The target is a CheW-like domain-containing protein from Thermodesulfobacterium.

Target sequence: MKRIGSLQNFITVLPSNEKFLVLIDYPQLIDLEKLLKVKLGVTHEKKKRPAILWKEAEESKEFFYLVFLTASKKTSVSVDLDFCPNKNSLCKKFWFYRNSYVFQTLDQKLLAVKIKDVALISKIIYCGFCEDLDHLNKMNFIEI

Starting nanobody, numbered sequentially along the chain: EVQLVESGGGLVQAGGSLRLSCVASGITLSRNILAWYRQPPGNERDWVATIYKENSNSADSVKGRFTVSRDNAKNTLYLQMNSLEPEDTATYYCWDLNNNIWGQGTLVTVSS

All structures and outcomes here are a structural model's predictions, plausible but untested by experiment.

## Trial 1

Problem: What happens when the nanobody's Ile33 goes to Met in CDR1 and Asn57 to Asp in CDR2?

Solution: The pair is computed to be favorable and becomes the running best. Ile33 only grazes the target's Leu14, whereas the longer, flexible Met packs against Phe10, Val13 and Tyr126. Asp57 keeps the hydrogen bond to the target's Thr12 and adds packing there. Fuller hydrophobic contact plausibly helps, though either swap could be responsible.

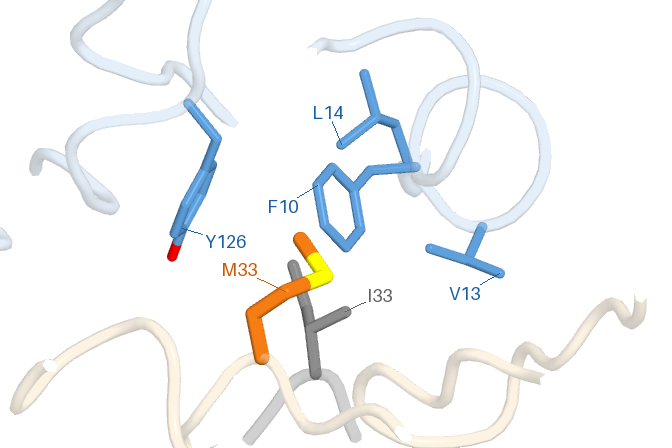
Ile33 to Met beside Phe10, Val13, Leu14 and Tyr126, with the old side chain gray, the new one orange and target residues blue. Dashes in these pictures mark polar contacts in a single prediction; the discussion ignores those that don't recur across predictions.

## Trial 2

Problem: How does the running best fare with Tyr52 to Arg in CDR2 and Leu97 to Gly in CDR3?

Solution: These swaps are computed to be strongly unfavorable, and the model cannot place the variant reliably. Tyr52 had covered the target's Val13, Pro15 and Phe20 and hydrogen-bonded to Glu18, while Leu97 lay against Tyr126. Arg lacks the aromatic ring and Gly has no side chain, so both patches probably suffer.

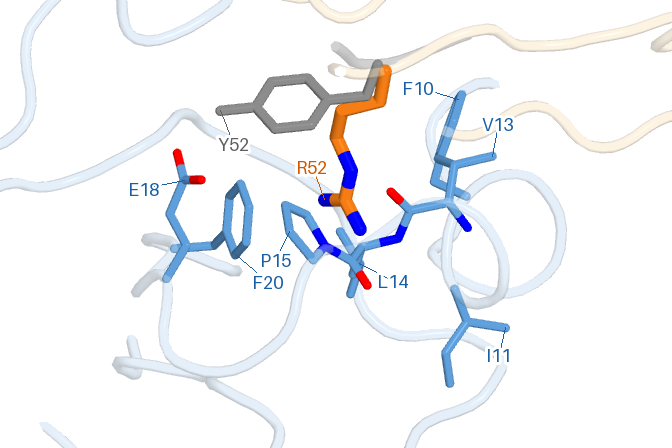
Tyr52 to Arg near the target's Val13, Pro15, Glu18 and Phe20.

## Trial 3

Problem: What follows from Met33 to Val with Leu97 to Gln?

Solution: The result is computed to be very unfavorable. The shorter Val33 keeps the target's Phe10 but loses Val13 and Tyr126. Gln97 still meets Tyr126 and makes a backbone hydrogen bond to Asn88, but brings a polar amide to an aromatic surface. The binder's Thr50 also loses Asn9 and Phe10.

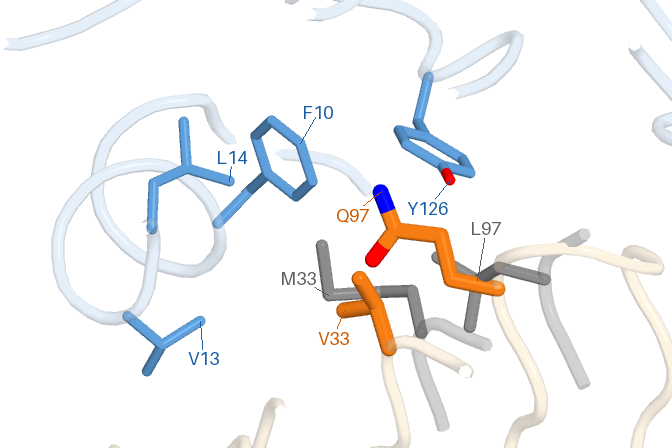
Leu97 to Gln and Met33 to Val, with the target's Phe10, Val13, Leu14 and Tyr126.

## Trial 4

Problem: What is the effect of Asp57 to Thr with Asn100 to Ser in CDR3?

Solution: Together they are computed to be unfavorable by a wide margin. Thr57 preserves the hydrogen bond to the target's Thr12 and moves its packing to Val13, which the binder's Met33 no longer touches. Asn100 had packed against the target's Asn88 and hydrogen-bonded to Ser89; Ser100 seems too short to do either.

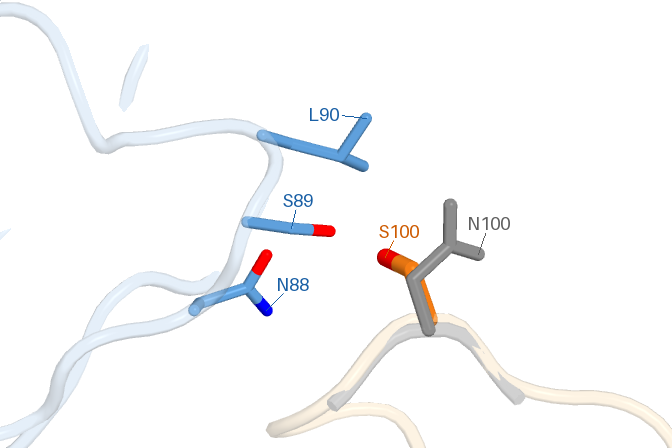
Asn100 to Ser beside the target's Asn88, Ser89 and Leu90.

## Trial 5

Problem: How do Arg31 to Ile in CDR1 and Lys53 to Tyr in CDR2 affect the design?

Solution: The change is computed to be strongly unfavorable. Arg31 had packed on the target's Phe129 and formed a salt bridge with Glu131, and Lys53 had paired with Glu18. Ile31 merely brushes Asn86, Tyr53 finds no lasting partner, and Met33 loses Val13. These acidic target residues appear to want positive neighbors.

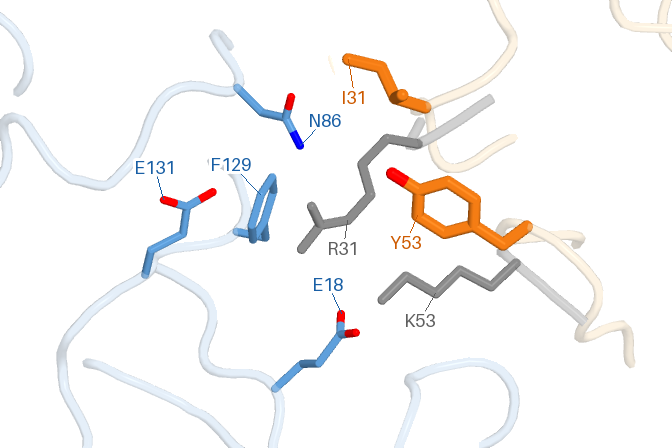
Arg31 to Ile and Lys53 to Tyr, with the target's Glu18, Asn86, Phe129 and Glu131.

## Trial 6

Problem: What comes of Arg31 to Ser with Leu97 to Ile?

Solution: This combination is computed to be unfavorable. Ile97 stays hydrophobic, keeping the target's Tyr126 and adding Phe10, although Met33 again loses Val13. Ser31 holds on to nothing, so the missing contacts with Phe129 and Glu131 are a likely cost.

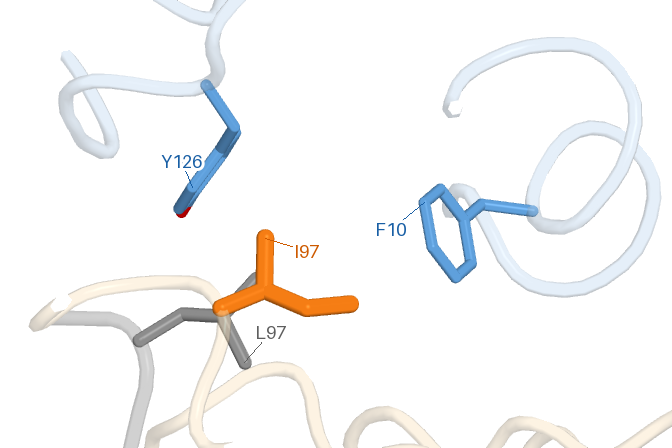
Leu97 to Ile beside the target's Phe10 and Tyr126.

## Trial 7

Problem: Within CDR2, what do Thr50 to Glu and Ser56 to Ala do?

Solution: They are computed to be highly unfavorable, leaving no trustworthy pose. Thr50 had hydrogen-bonded to the backbone of the target's Asn9 and packed against Phe10 and Val13, while Ser56 only skimmed Val13. Burying a charged Glu against those hydrophobic residues is the likelier difficulty.

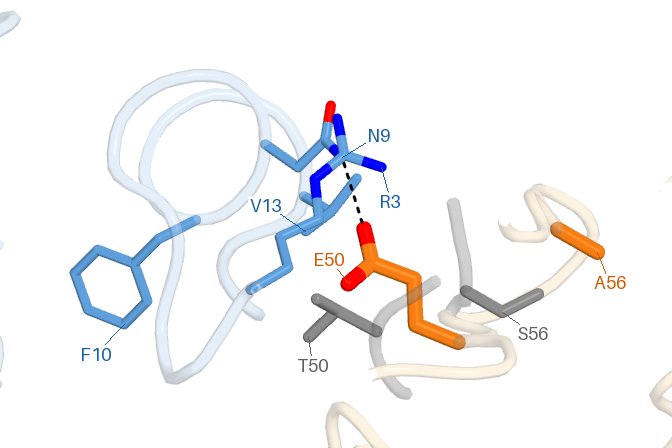
Thr50 to Glu and Ser56 to Ala, with the target's Asn9, Phe10 and Val13.

## Trial 8

Problem: How does the design respond to Thr50 to Pro and Asn100 to Ile?

Solution: The pair is computed to be strongly favorable and becomes the running best. Pro50 gives up the hydrogen bond to the target's Asn9 but still packs against Phe10 and Val13. Ile100 loses the bond to Ser89, keeps Asn88 and reaches Ile4 and Leu90. The binder's Met33 trades Val13 for Leu14 and Phe20, and its Ala35 now meets Phe10. Nonpolar packing seems to outweigh the lost hydrogen bonds, though neither swap can take sole credit.

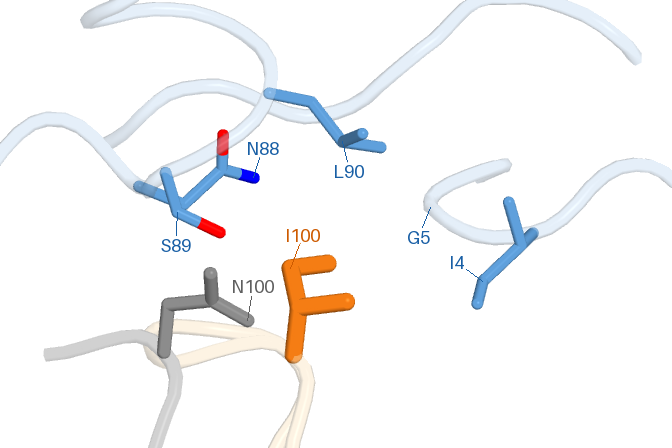
Asn100 to Ile among the target's Ile4, Asn88, Ser89 and Leu90.

## Trial 9

Problem: With Pro50 and Ile100 in place, what do Lys53 to His and Asp57 to Gly bring?

Solution: The outcome is computed to be unfavorable. His53, shorter and mostly uncharged, loses the salt bridge to the target's Glu18. Gly57 gives up both the hydrogen bond and the packing at Thr12. The binder's Met33 gains Leu7, apparently too little compensation.

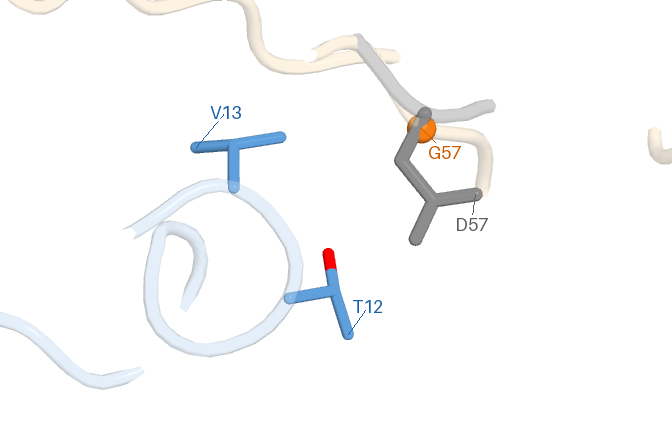
Asp57 to Gly near the target's Thr12 and Val13.

## Trial 10

Problem: What happens with Tyr52 to Phe and Ser56 to Arg?

Solution: The swaps are computed to be very unfavorable, and no dependable pose emerges. Phe keeps the ring but lacks the hydroxyl that can hydrogen-bond to the target's Glu18. Arg adds bulk and charge where Ser56 scarcely met Val13. Without a pose, the cause stays uncertain.

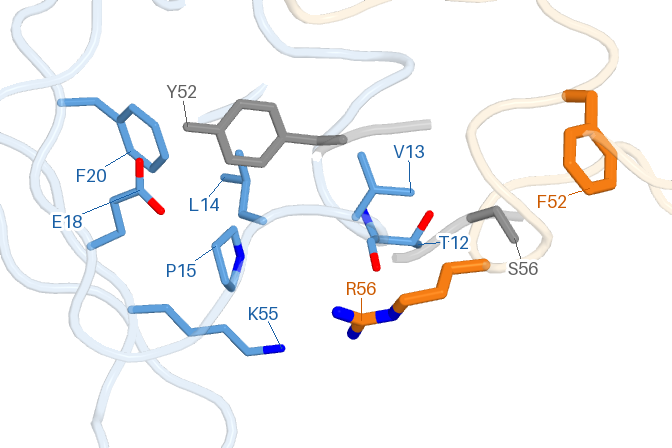
Tyr52 to Phe and Ser56 to Arg, with the target's Val13, Pro15, Glu18 and Phe20.

## Trial 11

Problem: What if Asp57 goes to Asn and Ile100 to Asn, both starting residues?

Solution: Restoring them is computed to be unfavorable. Asn57 keeps the hydrogen bond to the target's Thr12 but not the packing. Asn100 loses Ile4 and Asn88 and only grazes Ser89 and Leu90, while Met33 gains Leu7. The loss is consistent with position 100 preferring a hydrophobic side chain.

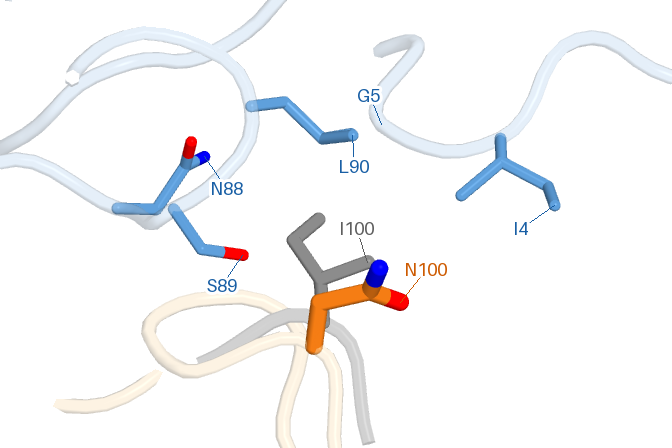
Ile100 to Asn among the target's Ile4, Asn88, Ser89 and Leu90.

## Trial 12

Problem: How do Ser56 to Tyr and Leu97 to Phe fare?

Solution: They are computed to be unfavorable by a large amount. Tyr56, like Ser, hardly meets the target's Val13. Phe97 keeps Leu's contacts with Gly5, Phe10 and Tyr126 and adds Ser6 and Leu7. Yet the binder's Arg31 loses a salt bridge to Glu18, and its Asp46 loses one to Lys2. The added bulk may shift the fit.

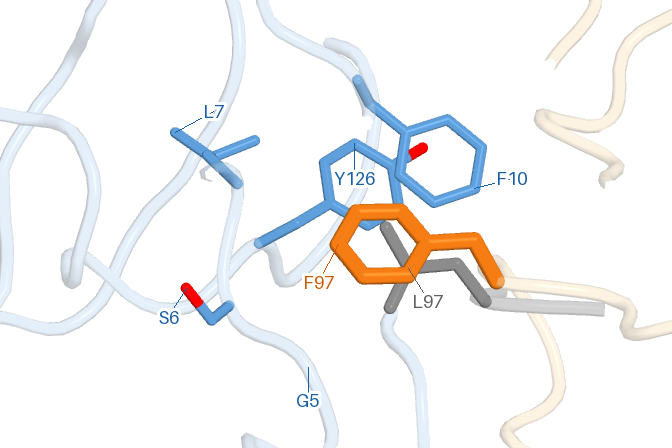
Leu97 to Phe with the target's Gly5, Ser6, Leu7, Phe10 and Tyr126.

## Trial 13

Problem: What results from Ala35 to Tyr in CDR1 with Asp57 to Gly?

Solution: The pair is computed to be strongly unfavorable, with no reliable placement on the target. Ala35 had sat against the target's Phe10, where Tyr may not fit, and Gly57 lacks the side chain that engaged Thr12. Gly57 still allowed a pose in trial 9, which casts suspicion on Tyr35.

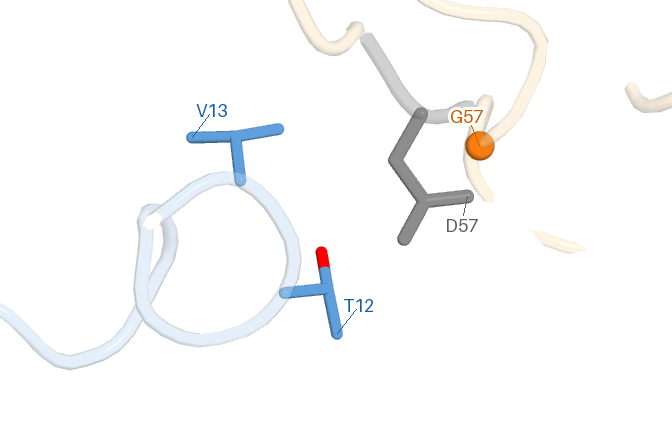
Asp57 to Gly beside the target's Thr12 and Val13.

## Trial 14

Problem: In CDR3, what do Leu97 to Glu and Asn98 to Trp do?

Solution: This variant is computed to be highly unfavorable. Glu97 keeps the target's Gly5, Phe10 and Tyr126, but probably pays for placing a charge among them. Trp98 extends from Asn's contact with Tyr126 to Phe20, Cys127 and Gly128. Meanwhile the binder's Arg31, Asp46 and Ile100 lose Glu131, Lys2 and Ile4, respectively.

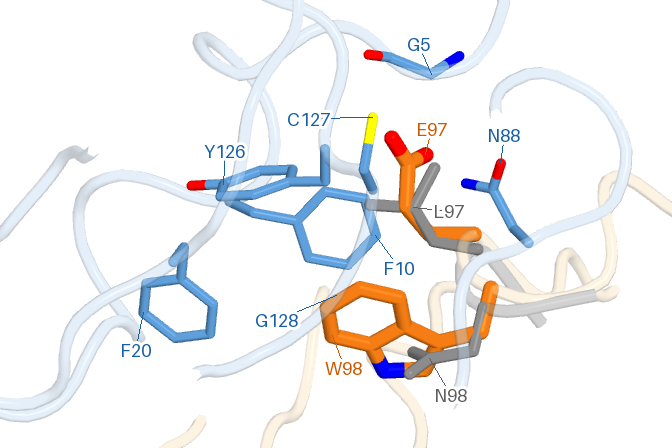
Leu97 to Glu and Asn98 to Trp, with the target's Phe10, Phe20, Tyr126, Cys127 and Gly128.

## Trial 15

Problem: What follows from Arg31 to Gly with Asp57 to Tyr?

Solution: The swaps are computed to be very unfavorable, and the nanobody docks differently. Gly31 cannot replace Arg's salt bridges to the target's Glu18 and Glu131 or its packing on Phe129. Tyr57 leaves Thr12 for Pro85 and Glu131. Losing these polar anchors may let the binder drift.

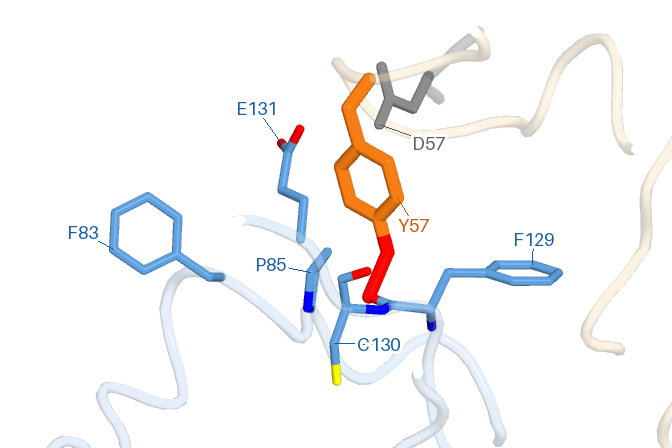
Asp57 to Tyr with the target's Phe83, Pro85, Phe129 and Glu131.

## Trial 16

Problem: How does the running best take Met33 to Ile and Ile100 to Asp?

Solution: The change is computed to be strongly unfavorable. Ile33 retains the target's Phe10 and Tyr126 but misses Leu14 and Phe20. Asp100 hydrogen-bonds to Ser89 at the expense of Ile4, Asn88 and Leu90. The binder's Arg31 and Tyr52 lose contacts with Glu18, while its Glu44 gains Met1 and Trp102 gains Ile4. Thinner hydrophobic packing at both swapped sites is a likely cause.

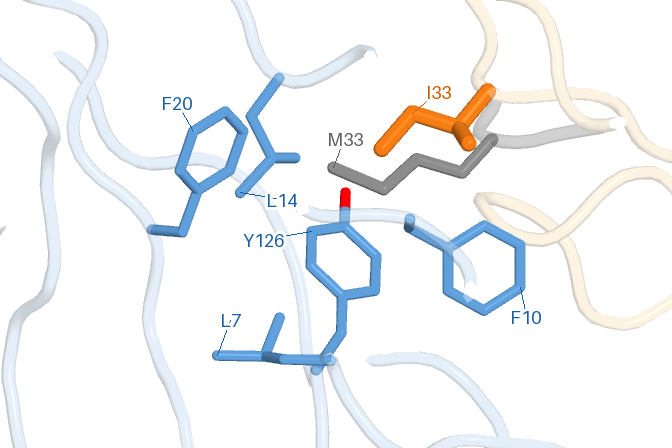
Met33 to Ile among the target's Leu7, Phe10, Leu14, Phe20 and Tyr126.

## Trial 17

Problem: What is the effect of Leu34 to Pro in CDR1 with Leu97 to Phe?

Solution: Together they are computed to be unfavorable to a large degree, and the pose changes. Leu34 only brushed the target's Phe10, and Pro34 has no stable contact, but proline could distort the backbone between Met33 and Ala35. Phe97 keeps Phe10 and Tyr126 and exchanges Gly5 for Leu14, Phe20 and Phe129. As in trial 12, its wider reach brings no overall gain.

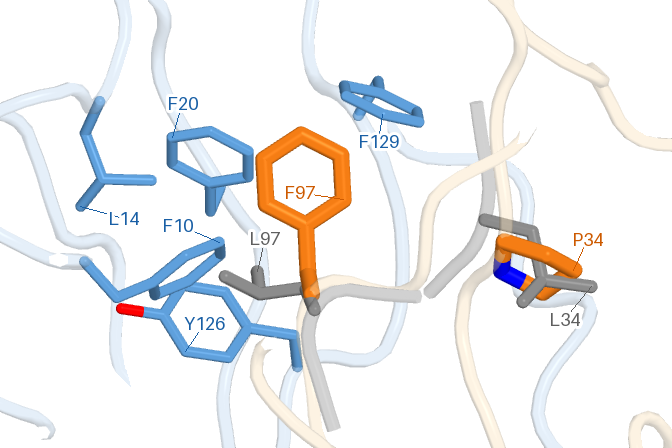
Leu97 to Phe and Leu34 to Pro, with the target's Phe10, Leu14, Phe20, Tyr126 and Phe129.

## What the target wants

The overall best comes from trial 8 and carries Met33, Pro50, Asp57 and Ile100. It is computed to be much more favorable than the start, with a confidently predicted interface.

Final sequence: EVQLVESGGGLVQAGGSLRLSCVASGITLSRNMLAWYRQPPGNERDWVAPIYKENSDSADSVKGRFTVSRDNAKNTLYLQMNSLEPEDTATYYCWDLNNIIWGQGTLVTVSS

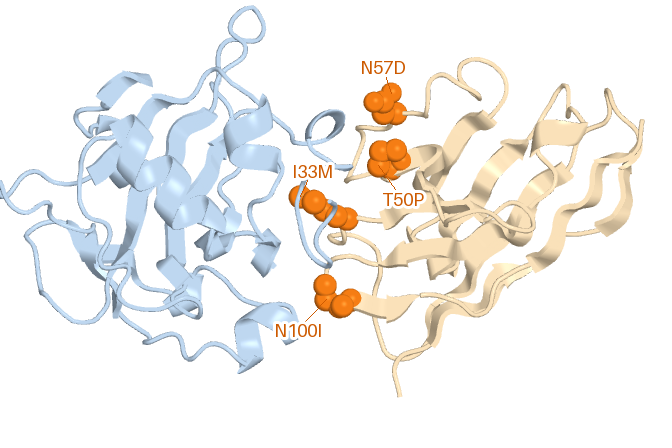
The final complex, with the target pale blue, the binder pale orange and side chains that differ from the start as orange spheres.

Swaps always came in pairs, so preferences at single positions are inferences. The predictions favor a hydrophobic center around the target's Phe10, Val13 and Tyr126, met by the binder's long Met33, compact Ala35 and Pro50, and aliphatic Leu97, with Trp95 also against Phe10. They favor a nonpolar side chain such as Ile at binder position 100, facing the target's Ile4 and Leu90.

Around that center, they favor positive Arg31 and Lys53 opposite the target's Glu18 and Glu131, Tyr52 offering both a ring and a hydrogen bond, and Asp57 engaging Thr12. The framework contributes Tyr37 and Trp47 at the target's Asn9, and Asp46 at Lys2.

The predictions argue against negative charge at binder positions 50, 97 and 100, shorter side chains at 33, proline at 34, extra bulk at 35, 56, 97 or 98, and giving up salt bridges for additional packing.